Side-chain replacements in a minibinder against a bacteriocin immunity protein

The target is a bacteriocin immunity protein from Lactiplantibacillus.

Target sequence: MLKNENAITLTTAIDVAYNDPAVQAVPELVQLLLKAAQALDCVADHHQVASQLNHDLATWGRAHTSGPAALDALYLATLKDSTGLAYQMPYQQA

Starting binder sequence: SVDPKKIAKEMMKKTRGVESDEEVDNIVVDVLEKENKKMPAKMWNLMEIADIFLIEREKAKAAQ

Backbone model:
Amino acid sequence: MLKNENAITLTTAIDVAYNDPAVQAVPELVQLLLKAAQALDCVADHHQVASQLNHDLATWGRAHTSGPAALDALYLATLKDSTGLAYQMPYQQA
Amino acid sequence: SVDPKKIAKEMMKKTRGVESDEEVDNIVVDVLEKENKKMPAKMWNLMEIADIFLIEREKAKAAQ
Repeated sequence: MLKNENAITLTTAIDVAYNDPAVQAVPELVQLLLKAAQALDCVADHHQVASQLNHDLATWGRAHTSGPAALDALYLATLKDSTGLAYQMPYQQA
Repeated sequence: SVDPKKIAKEMMKKTRGVESDEEVDNIVVDVLEKENKKMPAKMWNLMEIADIFLIEREKAKAAQ
């Protein structure tokens, strides 16, 4: 279930979130999604793209107390394709 | 609604004795997917569950 289907699932989740009106109202989120979509189109390993987008969403989420519901499915999709979850400690940074 | 601590404890149980980071990651994702199927979770809930689990796993590893 987590093979080539994950690359398609990630692209679909990004597309769904990008086209969501509530997401469109938040320029920071639009930029995160465009960056991820461009990376997927160019050559990036989709695991790297998922890891980066998951990190960016978490960073945005730590700065906000709420956001568009479309982020819920997107976060999970990026988590499924992420690598190195063990290194994503929420309080580890200078 | 979702109880992040309860789900993180489930992850701790399922990852007990598992040393492979890749297998731990797979277990974490599997638990979160199953919970999301039962009751769709907000991104913030998923983030909190992962954070609690990672902190608790580091504590458990240090105690070994």

All structures and binding changes here are computed, not measured, and reflect how a prediction model judges each variant's interface.

1. The first replacement is L46M, in the binder's third helix, where the leucine rests against target Y75. For the L46M variant, the interface is predicted to bind better than that of the starting design. The methionine keeps Y75 and also reaches target D72 and L76, probably because its longer, unbranched chain can follow the surface of the target helix. Elsewhere, binder E33 gains contact with target L76 and binder M47 with target R62, while binder E58 leaves target M89. L46M is carried forward.

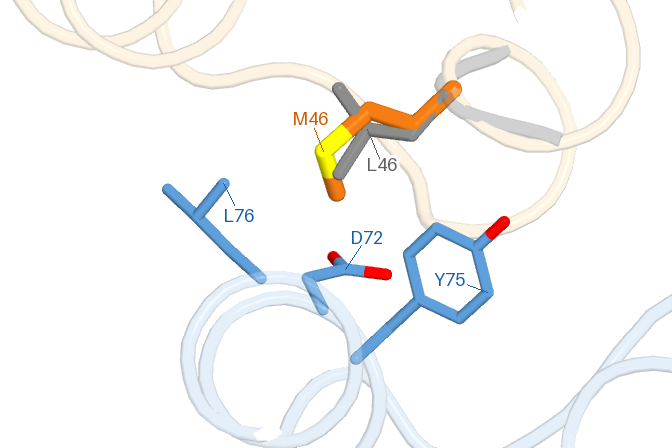
L46M beside target D72, Y75 and L76, with the old side chain in gray, the new one in orange and target residues in blue. In every panel, a dashed line is a polar contact in that particular model; the text follows the consensus of the predictions, so the two can differ.

2. Farther along the third helix, D51W replaces an aspartate that forms a salt bridge with target R62 in the best design so far. What happens to predicted binding with D51W is that it goes down. The tryptophan lies against target M89 and P90, and binder E33 loses target L76. The new nonpolar contacts apparently do not make up for the lost charge pair, so D51 stays.

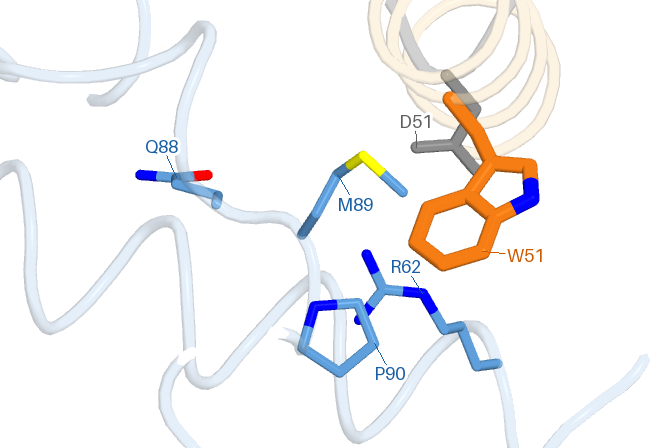
D51W with target R62, Q88, M89 and P90.

3. W44L changes a tryptophan near the start of the binder's third helix. It touches target W60, G61, T65, S66 and G67 and hydrogen-bonds to the backbone of G61 and H64. The modelled interface after W44L is plausibly much less stable. Leucine reaches only target G61, T65 and S66 and makes neither hydrogen bond. This site, where a target helix turns into a loop, seems to need the broad ring and NH donor that tryptophan offers. W44 is kept.

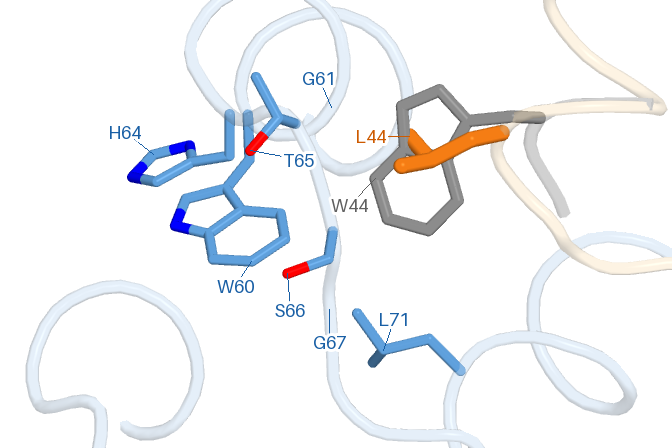
W44L with target W60, G61, L71 and the loop from H64 to G67.

4. In the binder's second helix, L32Y replaces a leucine that only grazes target L76 and L79. Following L32Y, the complex is predicted to be less stable. The tyrosine makes firmer contact with L79, but neighboring binder E33 loses target L76. The larger, more polar ring may be hard to fit without disturbing its neighbors, so a closer contact need not be a gain. The leucine remains.

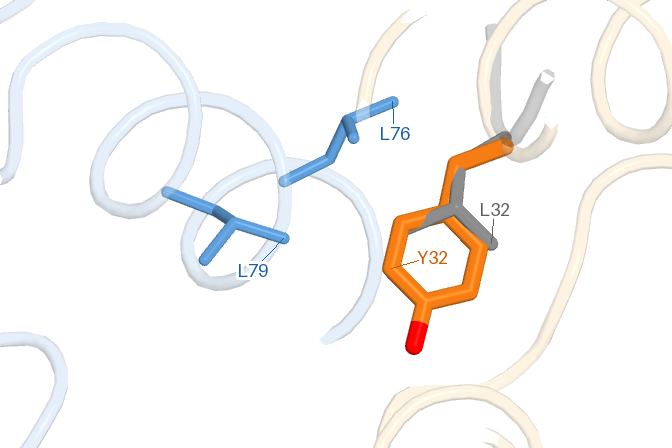
L32Y next to target L76 and L79.

5. M43W alters the start of the binder's third helix, where methionine lies against target L71 and Y75 and its backbone hydrogen-bonds to target D72. The M43W variant is predicted to bind far worse. Tryptophan keeps those partners and adds target L57 and W60, but the binder shifts its position. Binder D25 gains a hydrogen bond to the backbone of target G84, while binder K42 loses its salt bridge with target D72 and binder M47 leaves target R62. The ring probably fits only by pushing the rest of the interface out of place. M43W is dropped.

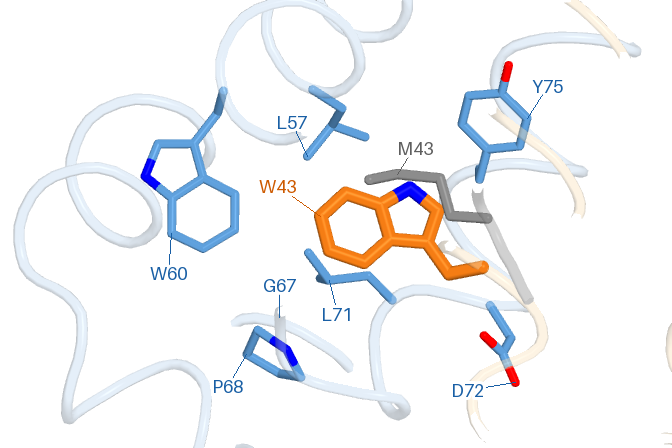
M43W among target L57, W60, L71, D72 and Y75.

6. This step, D51P, returns to the binder aspartate that pairs with target R62. With D51P, computed binding goes down sharply. The variant cannot be placed reliably on the target, so its contacts cannot be read. Proline removes the charge and also lacks the backbone NH that a helix needs, so it may distort the third helix as well as break the salt bridge. D51 is retained.

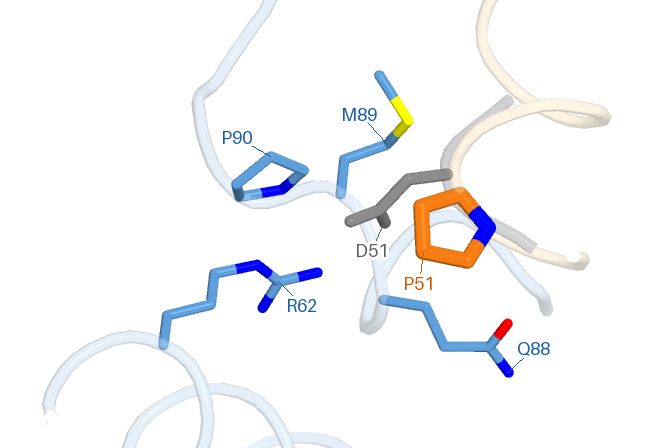
D51P, laid onto the earlier design's pose, with target R62, Q88, M89 and P90.

7. V24Y replaces a valine in the binder's second helix that has no consistent contact with the target. After V24Y, the modelled interface is plausibly far less stable. The tyrosine finds no lasting partner either, and binder L54 loses target L85. These contacts hardly explain so large a drop, though the bulky ring might disturb how the binder's own helices fit together. The valine stays.

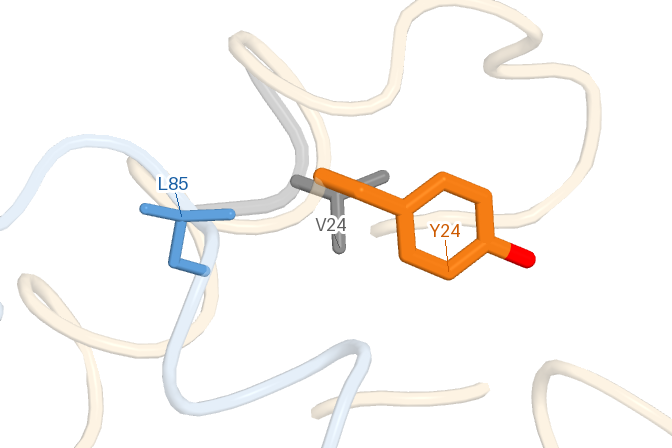
V24Y shown with target L85.

8. W44P replaces the binder tryptophan that spans target W60, G61 and the adjoining loop and hydrogen-bonds to the backbone there. Following W44P, the complex is expected to be much less stable. Proline merely brushes target T65. Binder K42 also loses its contact and salt bridge with target D72, and binder E33 leaves target L76. As with leucine, the likely cause is loss of the ring and its hydrogen bonds, here with loosening beyond the site itself. W44P is set aside.

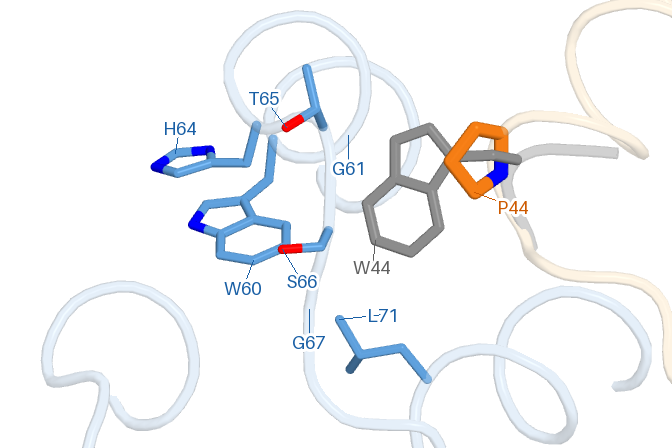
W44P with target W60, G61, H64, T65, S66, G67 and L71.

9. In the binder's third helix, F53I replaces a phenylalanine that leans on target L85. For the F53I variant, the interface is predicted to bind worse. Isoleucine makes no sustained contact with the target, presumably because it is too short to reach L85. Both residues are hydrophobic, which suggests that reach and shape matter here too. F53 is kept.

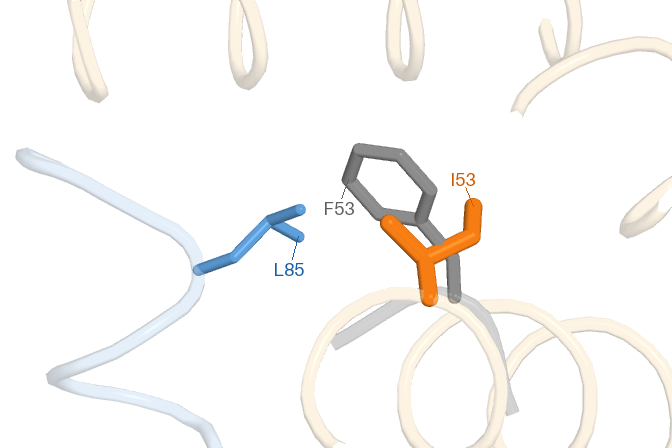
F53I shown with target L85.

10. A50L changes an alanine in the middle of the binder's third helix that has no regular partner on the target. What happens to predicted binding with A50L is that it goes up. The leucine meets target L79, although binder V28 and L54 lose target L85, and L54 also loses target M89. It probably fills a space that alanine leaves open, burying enough nonpolar surface to outweigh those losses. The best design so far becomes L46M+A50L.

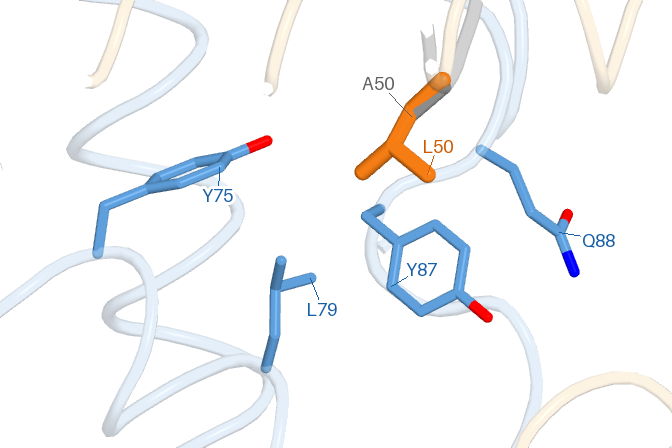
A50L with target Y75, L79, Y87 and Q88.

11. N36L replaces an asparagine in the binder's second helix that sits against target L76. The computed interface after N36L is plausibly much less stable than that of the best design so far. Leucine might seem a natural partner for L76, yet it makes only a glancing contact. That small change does not account for the size of the drop. N36 stays.

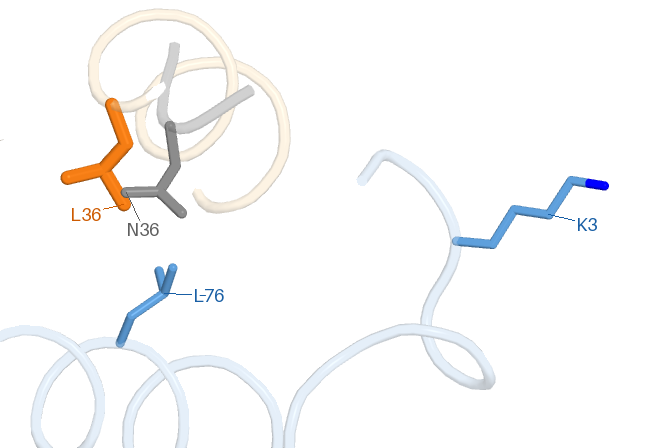
N36L near target K3 and L76.

12. M43V revisits the binder methionine that contacts target L71 and Y75 and bonds through its backbone to target D72. Following M43V, the complex is predicted to be far less stable. Valine keeps these contacts, and binder V28 regains target L85, but binder K42 loses both its contact and its salt bridge with target D72. Since a larger and a smaller residue each cost that bridge, methionine's size and flexibility may be what seats this end of the helix. M43 is retained.

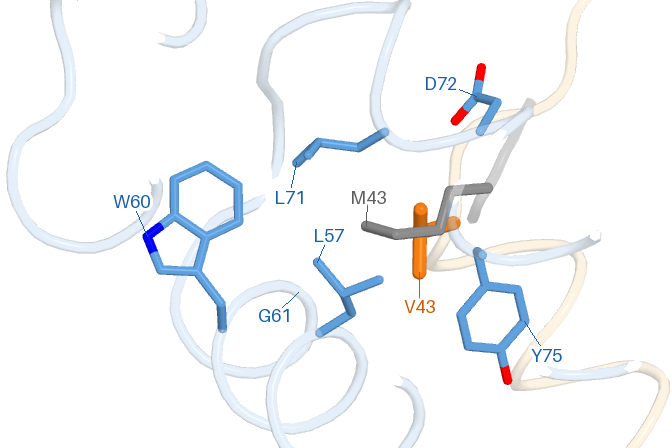
M43V among target L57, W60, G61, L71, D72 and Y75.

13. M46G removes the side chain of the binder's third-helix methionine that now lies against target Y75 and L76. The M46G variant is predicted to bind far worse. No dependable bound arrangement emerges, so there are no new contacts to describe. Glycine offers none of the nonpolar surface of leucine or methionine and tends to loosen helices, and either effect could be responsible. M46 remains.

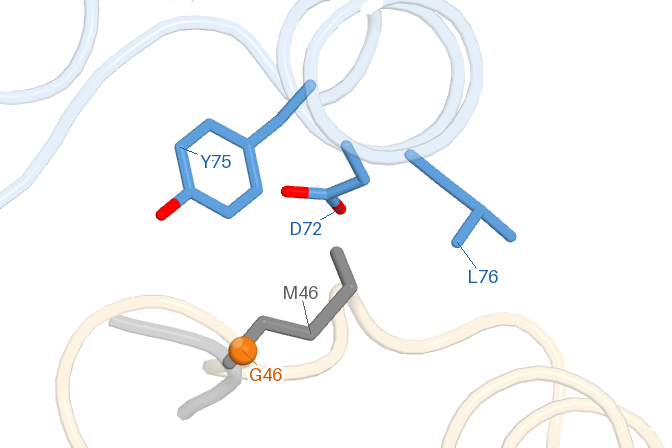
M46G, laid onto the earlier design's pose, with target D72, Y75 and L76.

14. In the binder's second helix, D25N replaces an aspartate that touches target G84 and L85 and hydrogen-bonds to the G84 backbone. With D25N, predicted binding stays about where it is. Asparagine still touches G84 but bonds to the backbone of target L79 instead. Binder L32 gains target L76, while binder E33 loses its close contact with target K80. The exchanges seem to balance, and removing the negative charge brings no evident benefit. D25N is not carried forward.

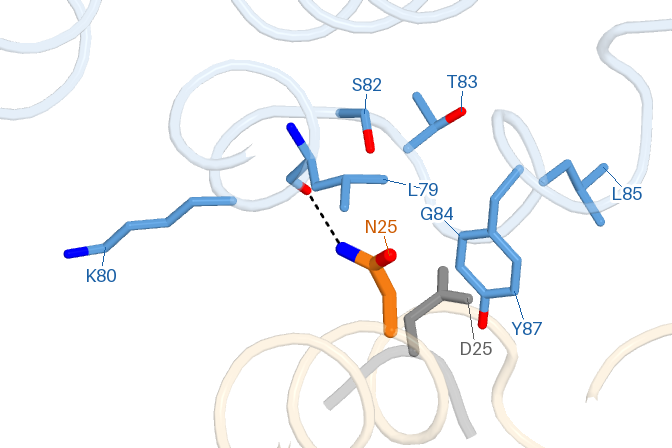
D25N with target L79, K80, S82, G84 and L85.

15. D25K puts lysine in place of the same binder aspartate, which lies against target G84 and L85 and bonds to the G84 backbone. The modelled interface after D25K is plausibly more stable. Lysine hydrogen-bonds to the backbone of target K80 and S82 and touches K80, G84 and L85. Binder D21 also joins in, contacting target G84 and L85 and bonding to the L85 backbone, while close contacts are lost between binder E33 and target K80 and between binder N36 and target L76. Since neutral asparagine makes little difference, the gain may come from lysine's length and positive charge, which suit the exposed carbonyl oxygens at the end of a target helix. D25K joins the best design so far.

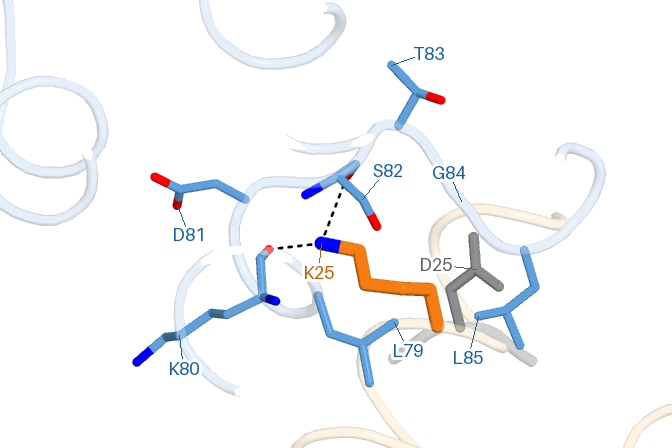
D25K with the target stretch from L79 to L85, including K80, S82 and G84.

16. Toward the end of the binder's third helix, E58W replaces a glutamate that touches target M89. Following E58W, the complex is predicted to be about equally stable. Tryptophan touches the same methionine, and binder K25 loses its close contact with target K80. The position probably lies at the rim of the interface, where a larger side chain finds little more to bury. E58 stays.

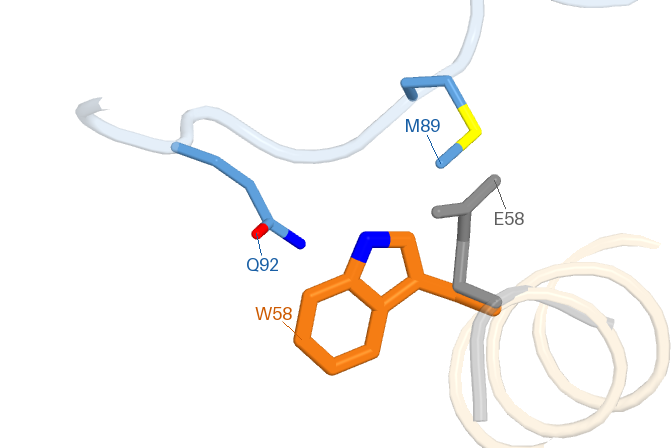
E58W beside target M89 and Q92.

17. K13E reverses the charge of a lysine in the binder's first helix that makes no persistent contact with the target. For the K13E variant, the interface is predicted to bind much as before. The glutamate also stays clear of the target, which is likely why its charge matters so little. K13 is kept.

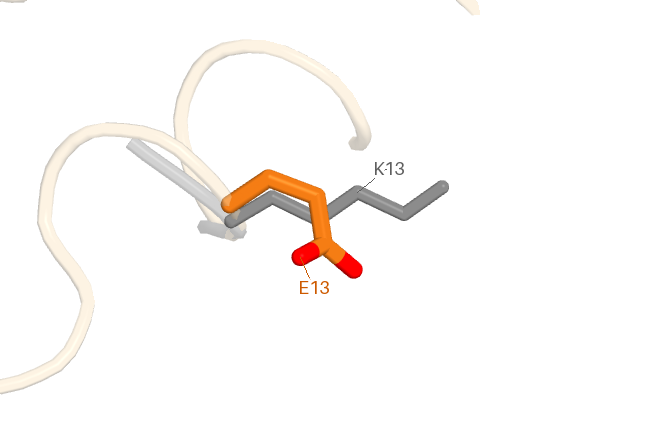
K13E, with no target residue near enough to be drawn.

The best design overall is D25K+L46M+A50L. It is predicted to bind far better than the starting design, and its interface is modelled with confidence.

Final binder sequence: SVDPKKIAKEMMKKTRGVESDEEVKNIVVDVLEKENKKMPAKMWNMMEILDIFLIEREKAKAAQ

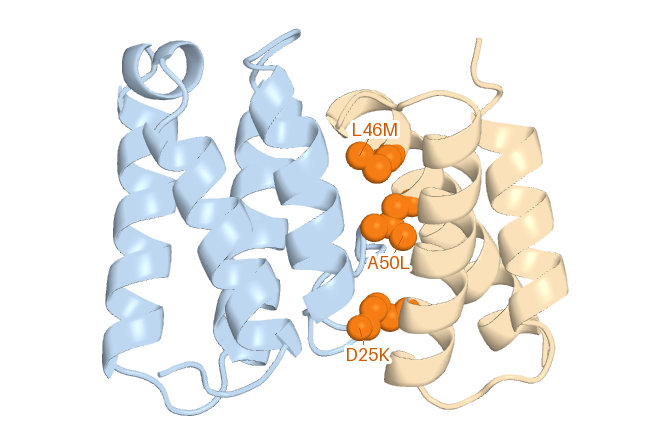
The whole final complex, with the target in pale blue, the binder in pale orange and the side chains changed by D25K+L46M+A50L as orange spheres.

The predictions favor a binder whose third helix lays a closely fitted nonpolar face on the target's helices. Binder position 44 calls for tryptophan, which covers target W60, G61 and the following loop and hydrogen-bonds to the backbone. Methionine is preferred at binder position 43, against target L57, L71 and Y75, and at 46, against target D72, Y75 and L76. Leucine at binder position 50 reaches target L79 and L85, and phenylalanine fares better than isoleucine at 53. Binder M47 also belongs to this face, though no step tests it.

Around that core, the favored design pairs binder D51 with target R62, binder K42 with target D72 and binder E33 with target K80, although only D51 is tested directly. A long, positively charged side chain at binder position 25 suits the target backbone at K80 and S82.

The predictions argue against proline or glycine in the third helix, a smaller residue at binder position 44, tryptophan or valine at 43, and trading the salt bridge at 51 for bulk. In the binder's second helix, they disfavor tyrosine at 24 or 32 and leucine at 36. The replacements tried at 13 and 58 make little difference. Added size appears to help where it reaches open target surface while leaving the binder seated as before.